# Fitting a minibinder to the helices of BoxB

How does a small protein cover a greasy surface without stranding the charges mixed into it? That was the problem posed by a largely helical site on BoxB, a subunit of bacterial benzoyl-CoA 2,3-epoxidase, where aromatic and aliphatic side chains lay among acidic and basic ones. Every structure here was predicted, and every binding outcome was inferred from those models without measurement.

Target: MLTEEAFHLFVGETGMARIIRRAAQLEKLDKNGDVRNQGGIDIPTVQRTINYWFSYCLDLFGGEISNNAAGYFAAGLKGRFKEEERYQDHLALEDIYQLPVVENGRLTTREVPMRNAMNEVLRDEYIKDCERALRKWNAILEEEGSERRLTLPSRRFHRHQGLYADFCFDPEGNLIDRATFEAKADQWLLGPEDKRYLDSIMKPVREPGKFANWIARSPTGSPRPATGSRASPSTTNT

Starting binder, 80 residues: SKERVKELLRRLFETRGSSEEIQREILEKVDSTFPEDVPVESPLQQFFMVFMLIMAIRMIFSGYYNPDKVIRKLRERRES

Co-folded model of the target and the binder:
């Protein structure tokens, strides 16, 4: 049975997959690879969308250096009364997290105890899950014969909270000055031109009897089979 | 808009039902950092933002609901 979370994950993942598949299909149909002139959402626009929103989701985890380890381990330790298990947990808290920081205008590495880097541990796992999703979407591009690939930007890119918020980075995580960032921002992030274009193609989709050309009707990329269409089940089992 | 993001989060929090402190902190972060002028009506942005947002929320709550998972990840780092 689907939960609300599982429904939204399914809709979001398959919606993205259908947009990406259609972009690859439309790119093949035009000798110049012009997706927008055919009413599609081109892969560079998808990439700028990823670049724009990923950082806001990362910010929800909190600052890179924190003191909230007690909250995590108090909840986990309540059901644990064996001294050896608590000893091993204590040892893990004293392990070192290698944290990139900006010092004196340079990106360096600071050694931080795990007890002060719990947000980063969870952020690391979140990034792994996001990379898994991108691999699924890139597999669609490969199936369609596209040479384009989607990437996840650096966790330092486009941040609004924490250690990296006061600095500019490119999508690869290199420290850059603000003038350079502003000159290239329209290549990296959603901008007014993208908004105008996306608004222009969404308006016709809302009219009765019209079909959206920016999204594939099926994740398979071919006309849907006459029978046997599949809906993906929820990945959440609660 | 930012308020539509917060409304989605409140609905998701109802299904979780725990840790009002964490829920409040997340809503405060949205208030302070998310842009006001986001075109949240675009299906592209809605699909991606909702998918990525829910994945983030699940991971944050996983750290508090399943502390053994967090502890296992810390121990795995010690072994590498």
């Amino acid at each position: 049975m689907l939960t609300e979370e599982a429904f939204h994950l399914f809709v979001g993942e398959t919606g993205m997959a259908r947009i990406i598949r259609r972009a690859a299909q439309l790119e093949k149909l035009d000798k110049n690879g012009d997706v927008r002139n055919q009413g599609g959402i081109d892969i560079p626009t998808v990439q700028r969308t990823i670049n724009y929103w990923f950082s806001y989701c990362l910010d929800l985890f909190g600052g890179e250096i924190s003191n909230n380890a007690a909250g995590y381990f108090a909840a986990g330790l309540k059901g644990r009364f064996k001294e050896e298990e608590r000893y091993q947990d204590h040892l893990a808290l004293e392990d070192i997290y290698q944290l990139p920081v900006v010092e004196n205008g340079r990106l360096t590495t600071r050694e931080v105890p795990m007890r002060n880097a719990m947000n980063e541990v969870l952020r690391d796992e979140y990034i792994k899950d996001c990379e898994r999703a991108l691999r699924k979407w890139n597999a669609i591009l490969e199936e369609e014969g596209s040479e384009r690939r989607l990437t996840l930007p650096s966790r330092r890119f486009h941040r609004h909270q924490g250690l990296y918020a006061d600095f500019c980075f490119d999508p690869e995580g290199n420290l850059i000055d603000r003038a350079t960032f502003e000159a290239k921002a329209d290549q990296w992030l959603l901008g007014p031109e993208d908004k105008r274009y996306l608004d222009s193609i969404m308006k016709p989709v809302r009219e009765p009897g019209k079909f959206a050309n920016w999204i594939a009707r099926s994740p398979t990329g071919s006309p849907r089979p006459a029978t046997g269409s599949r809906a993906s089940p929820s990945t959440t089992n609660t | 808009s930012k308020e539509r993001v917060k409304e989605l989060l409140r609905r998701l929090f109802e299904t979780r039902g725990s840790s009002e402190e964490i829920q409040r902190e997340i809503l405060e972060k949205v208030d302070s950092t998310f842009p006001e002028d986001v075109p949240v009506e675009s299906p592209l942005q809605q699909f991606f933002m909702v998918f990525m947002l829910i994945m983030a929320i699940r991971m944050i709550f996983s750290g508090y609901y399943n502390p053994d998972k967090v502890i296992r990840k810390l121990r795995e780092r010690r072994e590498s």

Each mutant was built on the template, meaning the best design so far, and compared with it. All substitutions were in the binder.

## 1. L8F/Q45N

L8, in the binder's first helix, grazed target H8. Q45, in the third, hydrogen-bonded to target W53 and leaned on L190.

What L8F/Q45N did, basically, was boost predicted binding, and this mutant became the template. F8 still only grazed the histidine, while the shorter N45 kept its hydrogen bond and gave up target L190. Binder V40 also reached target W53, suggesting that the preceding loop had settled differently, but neither substitution could be credited alone.

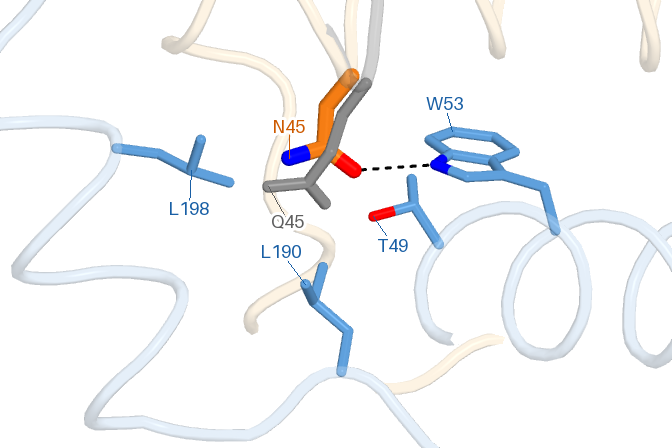
Q45N near target T49, W53, L190 and L198, with the old side chain gray, the new one orange and target residues blue. In every panel, a dashed line is a polar contact in that particular model; the description keeps to bonds found in a majority of the models.

## 2. T15E/D68G/R77K

T15 touched target E4. In the fourth helix, D68 and R77 formed salt bridges with target R80 and D124, respectively.

The predicted binding call was no real change, so the template stayed. E15 hydrogen-bonded to the backbone of target E4 and E5, but both salt bridges disappeared and K77 sat near the like-charged target K128. Gains and losses may have cancelled.

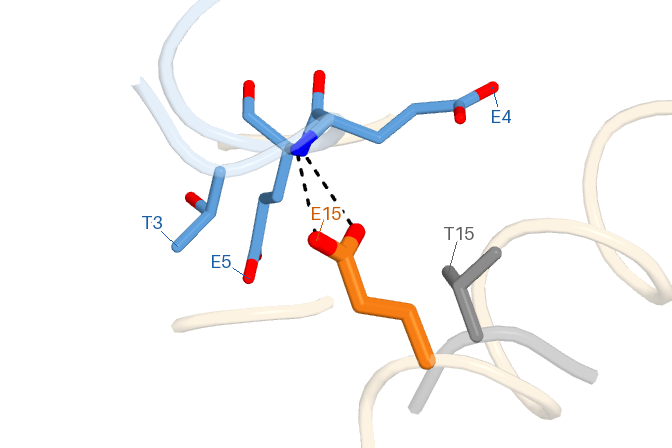
T15E beside target T3, E4 and E5.

## 3. R4A/M59A/I71L

R4 had no steady partner. M59, in the third helix, lay against target F61, L122, E125 and Y126, while I71, in the fourth, met target F73 and D89.

This variant was predicted to perform on par with the template and was set aside. A59 retained the two aromatic neighbors, and L71 traded target F73 for L77. Methionine's long reach seemed dispensable in this combination.

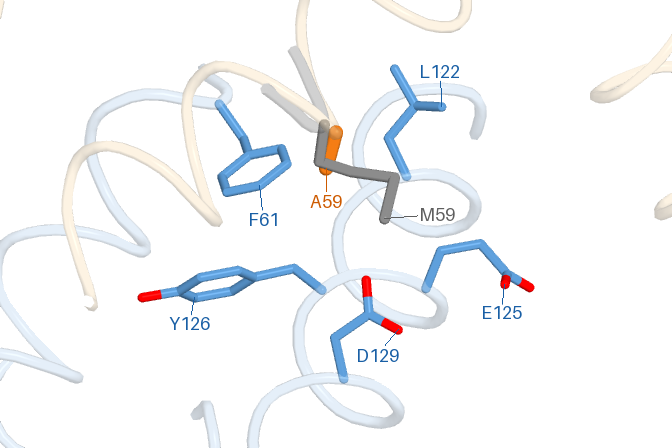
M59A with target F61, L122, E125 and Y126.

## 4. F8L/M49A/R58F

F8 skimmed target H8. Along the third helix, M49 rested on target W53 and R58 on target L9.

These substitutions produced weaker predicted binding and were dropped. L8 had no steady contact, A49 still touched the tryptophan, and F58 moved against target E5. Less cover for the tryptophan, or a nonpolar ring beside a carboxylate, could have been responsible.

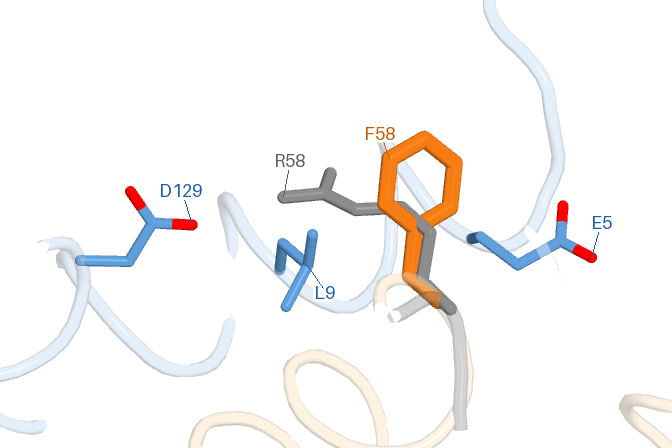
R58F near target E5, L9 and D129.

## 5. P35I/M52Q

P35, in the loop between the second and third helices, sat on target Y56. M52 touched target W53 and made a backbone hydrogen bond with Y126.

In this binder, the pair sharply reduced predicted binding and was discarded. I35 hardly reached its tyrosine, and Q52 added a hydrogen bond to target Y126 but lost W53. An amide probably suited these hydrophobic surroundings poorly, though removing proline may also have loosened the loop.

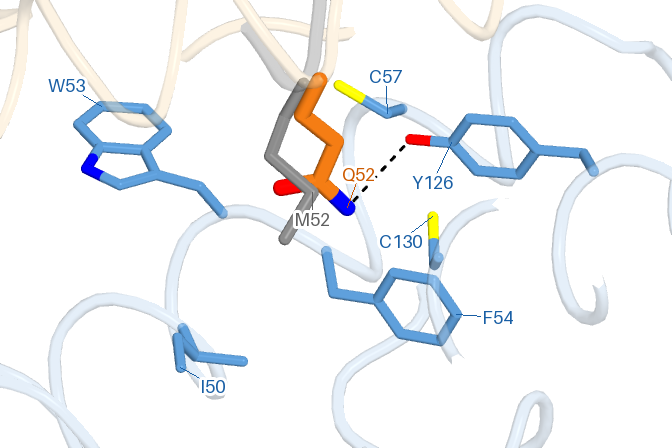
M52Q among target I50, W53, F54, C57, Y126 and C130.

## 6. L12K/L53A

L12, in the first helix, lay against target E5, and L53, in the third, against target C57.

What this pair did was cut predicted binding steeply, leaving the template in place. K12 only brushed target M1 and E5, A53 scarcely reached the cysteine, and binder R16 lost its salt bridge to target E5. Lysine beside glutamate evidently did not guarantee an ion pair, and both leucines may have supported the packing.

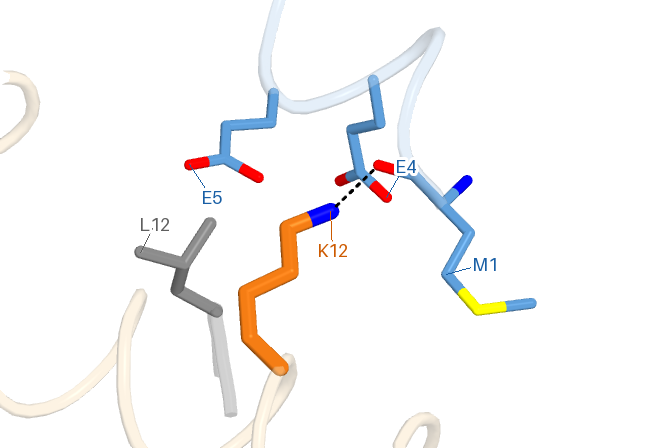
L12K near target M1, E4 and E5, with the old binder superimposed on the new pose.

## 7. I26W/F47L

I26, in the second helix, just reached target L60. F47, in the third, spread across target V11, G12, G15, M16, I19 and I215.

The computed call was essentially no change, and the template stood. W26 settled against target L60, while L47 kept only target G15 and M16. The larger side chain may have compensated for the smaller one.

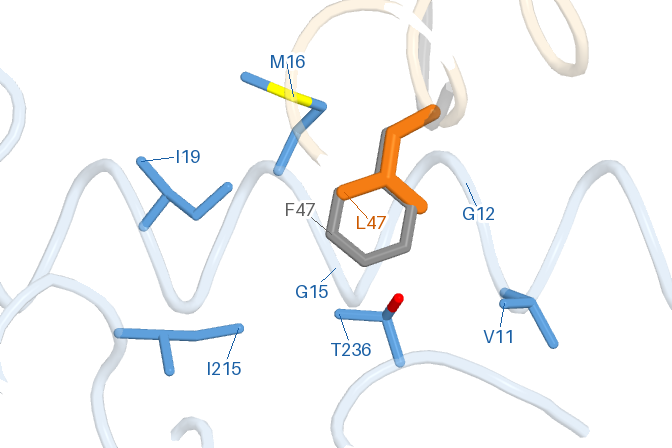
F47L with target V11, G12, G15, M16, I19 and I215.

## 8. L12Y/V30F/F34R

L12 contacted target E5, V30 grazed target L60, and the loop residue F34 covered target Y56 and L60.

The variant performed worse than the template in the predictions and was dropped. Yet Y12 hydrogen-bonded to target E5, F30 met target Y56, and R34 gained several hydrogen bonds and a salt bridge to target D59. These polar contacts perhaps failed to repay the cost of shedding water and replacing nonpolar packing.

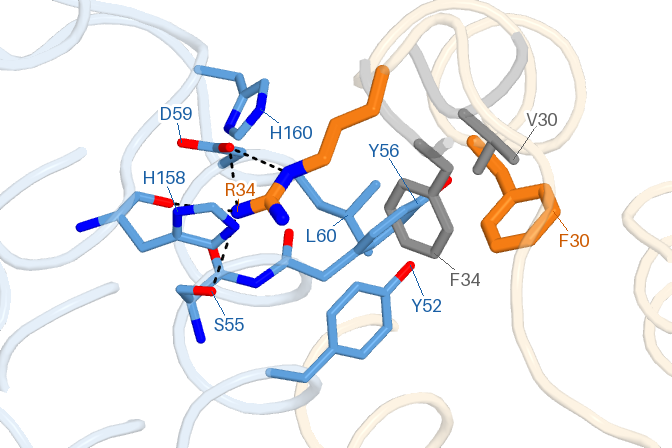
F34R and V30F near target Y56, D59, L60 and H160.

## 9. P35I/F47M/L74A

P35 rested on target Y56, and F47 spanned the patch around target G12 and G15. L74, in the fourth helix, nestled among target F73, A92, M114, M118 and V121.

The result was weaker modelled binding, so none of these carried forward. I35 made only glancing contacts, M47 covered less, and A74 kept just target M114. Lost hydrophobic contact was the likely cause. P35I also appeared in mutant 5, whose steeper fall cast more suspicion on M52Q.

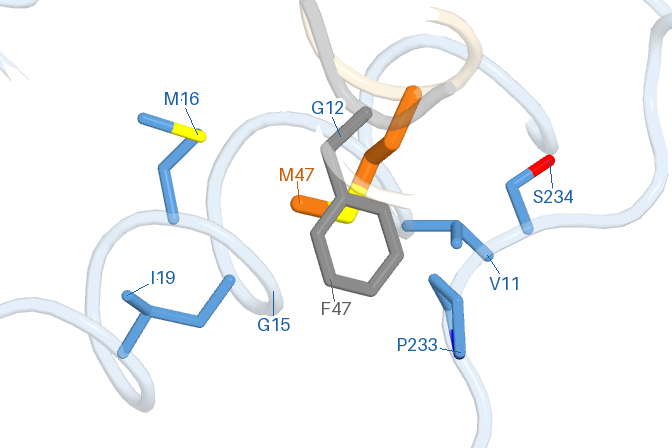
F47M with target V11, G12, G15, M16 and I19.

## 10. L12V/P39T

L12 touched target E5, and the loop residue P39 lay against target Y52, L190 and K195.

Together the substitutions reduced predicted binding and were rejected. V12 kept its contact, whereas T39 retained only a faint touch on target K195. The proline ring may have supplied both packing surface and loop rigidity, although valine's poorer fit to a helix could also have mattered.

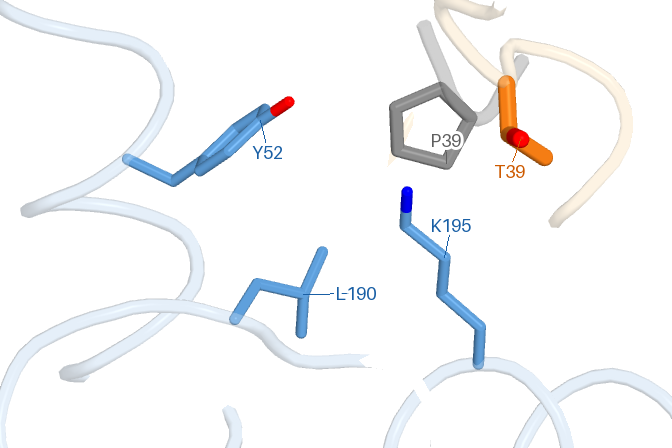
P39T beside target Y52, L190 and K195.

## 11. F48M/F51Y/I71L

In the third helix, F48 sat among target M16, V46, T49, I50, W53 and W137, while F51 met target L9, G12, E13, A133 and W137. I71 touched target F73 and D89.

What this trio did was boost predicted binding, making it the new template. M48 kept every neighbor except target V46, Y51 held target L9, E13 and A133, and L71 kept both partners. Flexible methionine may have fitted the pocket more comfortably, but the contacts did not explain the gain.

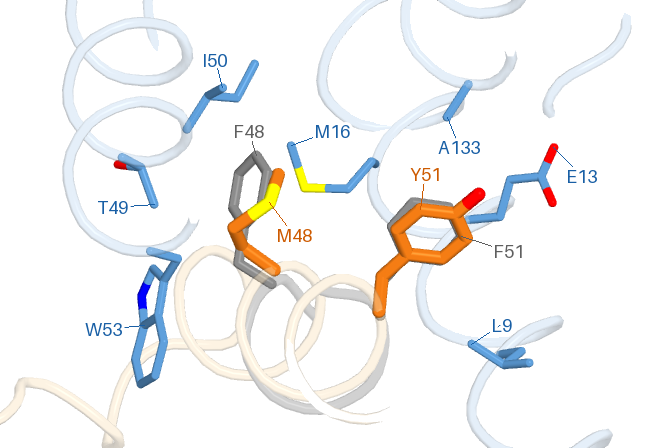
F48M and F51Y among target L9, E13, M16, I50, W53 and A133.

## 12. S42T/V50Y

S42, just before the third helix, touched target L198. V50, within that helix, touched target H8.

The predicted call was no change, and the template was retained. T42 added target M202, and Y50 extended to target V11, G12 and T238. There was apparently room for bulk, but little reward for it.

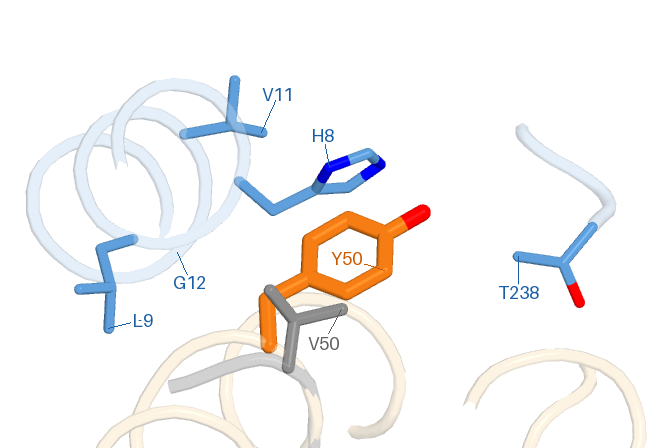
V50Y near target H8, V11, G12 and T238.

## 13. L44F/K73R

L44, early in the third helix, occupied a pocket of target M16, I19, I41, T49 and L198. K73 formed a salt bridge with target E125.

This variant was predicted to perform worse than the template and was discarded. R73 preserved the bridge, and F44 added target V46 and M202, but binder M52 lost target F54 and C130. The ring may have nudged the helix out of its seat.

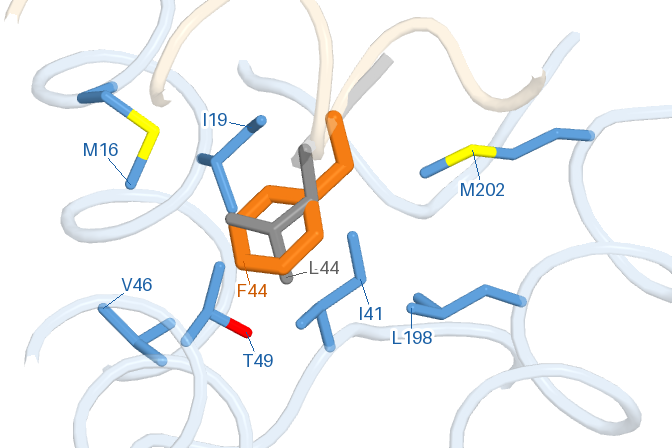
L44F among target M16, I19, I41, V46, T49, L198 and M202.

## 14. L44I/F47Y/A56R

L44 filled its pocket, F47 lay over target G12 and G15, and A56, further along the helix, faced target F61 and Y126.

The combination produced weaker computed binding and was dropped. I44 and Y47 retained their predecessors' partners, while R56 hydrogen-bonded to the backbone of target L60. A long, charged side chain among aromatics was one plausible cost, and the altered branching at position 44 another.

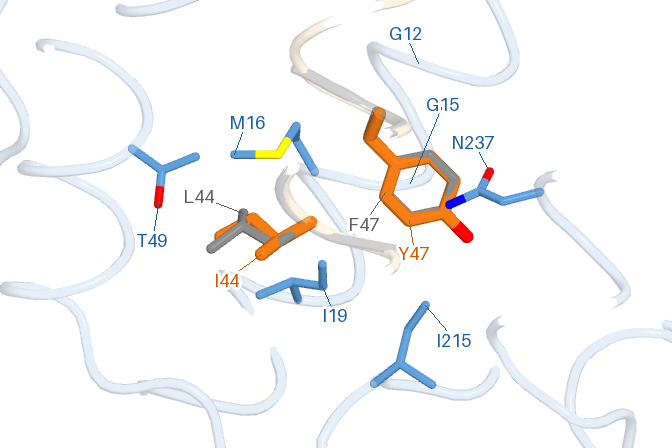
F47Y and L44I near target G12, G15, M16, I19, T49 and I215.

## 15. P35W/A56K/N66F

P35 rested on target Y56, A56 met target F61 and Y126, and the loop residue N66 had no steady partner.

These substitutions drastically reduced predicted binding, and the template stayed. The binder could not be placed reliably, so its new contacts were unknown. Earlier mutants that removed P35 or put a charge at position 56 had also suffered, making both changes suspects.

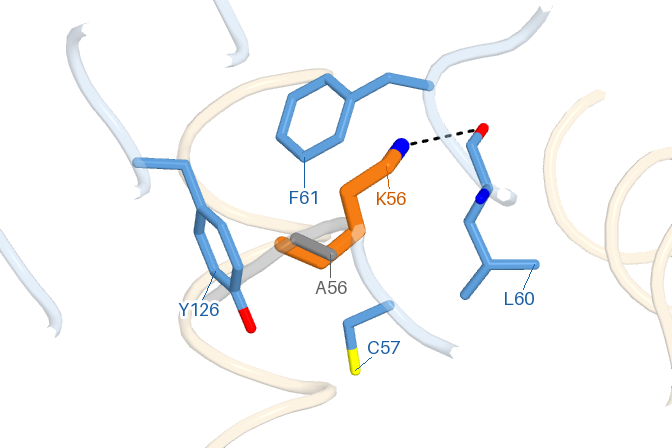
A56K with target C57, L60, F61 and Y126.

## 16. M52L/G63Y

M52 touched target W53, F54 and C130, with a backbone hydrogen bond to Y126. G63, late in the third helix, skimmed target Y72 and L122.

What this pair did was leave predicted binding about where it was, so it was not kept. L52 preserved everything except the cysteine contact, and Y63 leaned on target L122. Set beside the earlier glutamine, leucine suggested that position 52 mainly needed to be nonpolar.

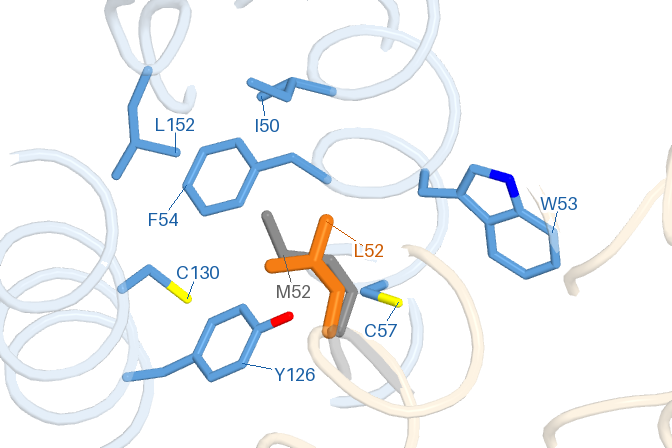
M52L among target I50, W53, F54, C57, Y126 and C130.

## 17. F47Y/R75D

F47 covered the patch around target G12 and G15. R75, in the fourth helix, formed a salt bridge with target D89 but sat near the like-charged R80.

The predicted call was a gain, and this mutant became the template. Y47 kept the same neighbors, while D75 hydrogen-bonded to target H90. Relief of charge repulsion was a plausible reason, but neither substitution was tested alone, and F47Y had also appeared in the weaker mutant 14.

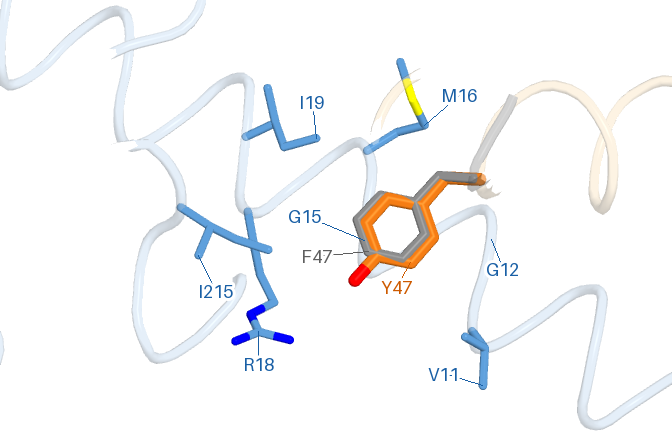
F47Y with target V11, G12, G15, M16, I19 and I215.

## What BoxB wanted from a binder

Mutant 17 was the overall best. It carried L8F/Q45N/F47Y/F48M/F51Y/I71L/R75D and was predicted to bind far better than the start, with a confidently modelled interface.

Final binder: SKERVKEFLRRLFETRGSSEEIQREILEKVDSTFPEDVPVESPLNQYMMVYMLIMAIRMIFSGYYNPDKVLRKLDERRES

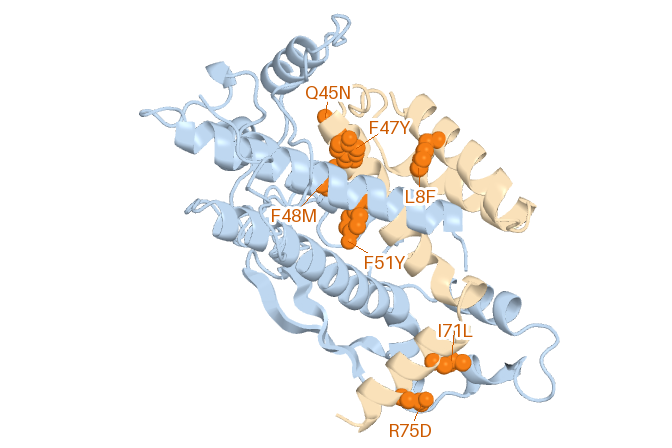
The final complex, with the target pale blue, the binder pale orange and side chains that differ from the start shown as orange spheres.

Because substitutions always came in groups, these preferences remained inferences. The binder's third helix carried the interface, and there the predictions favored leucine at 44, a small amide at 45 to hydrogen-bond with target W53, and an aromatic ring at 47 over the target's glycines. They also favored methionine at 48, tyrosine at 51, a nonpolar residue at 52 and a small, uncharged one at 56.

Around that core, the models favored keeping binder L12, L53 and L74, along with F34, P35 and P39 in the loop. In the fourth helix they favored aspartate at 75, beside target H90. They argued against putting polar or charged groups into hydrophobic seats, replacing the loop prolines, or adding bulk merely to touch more of the target.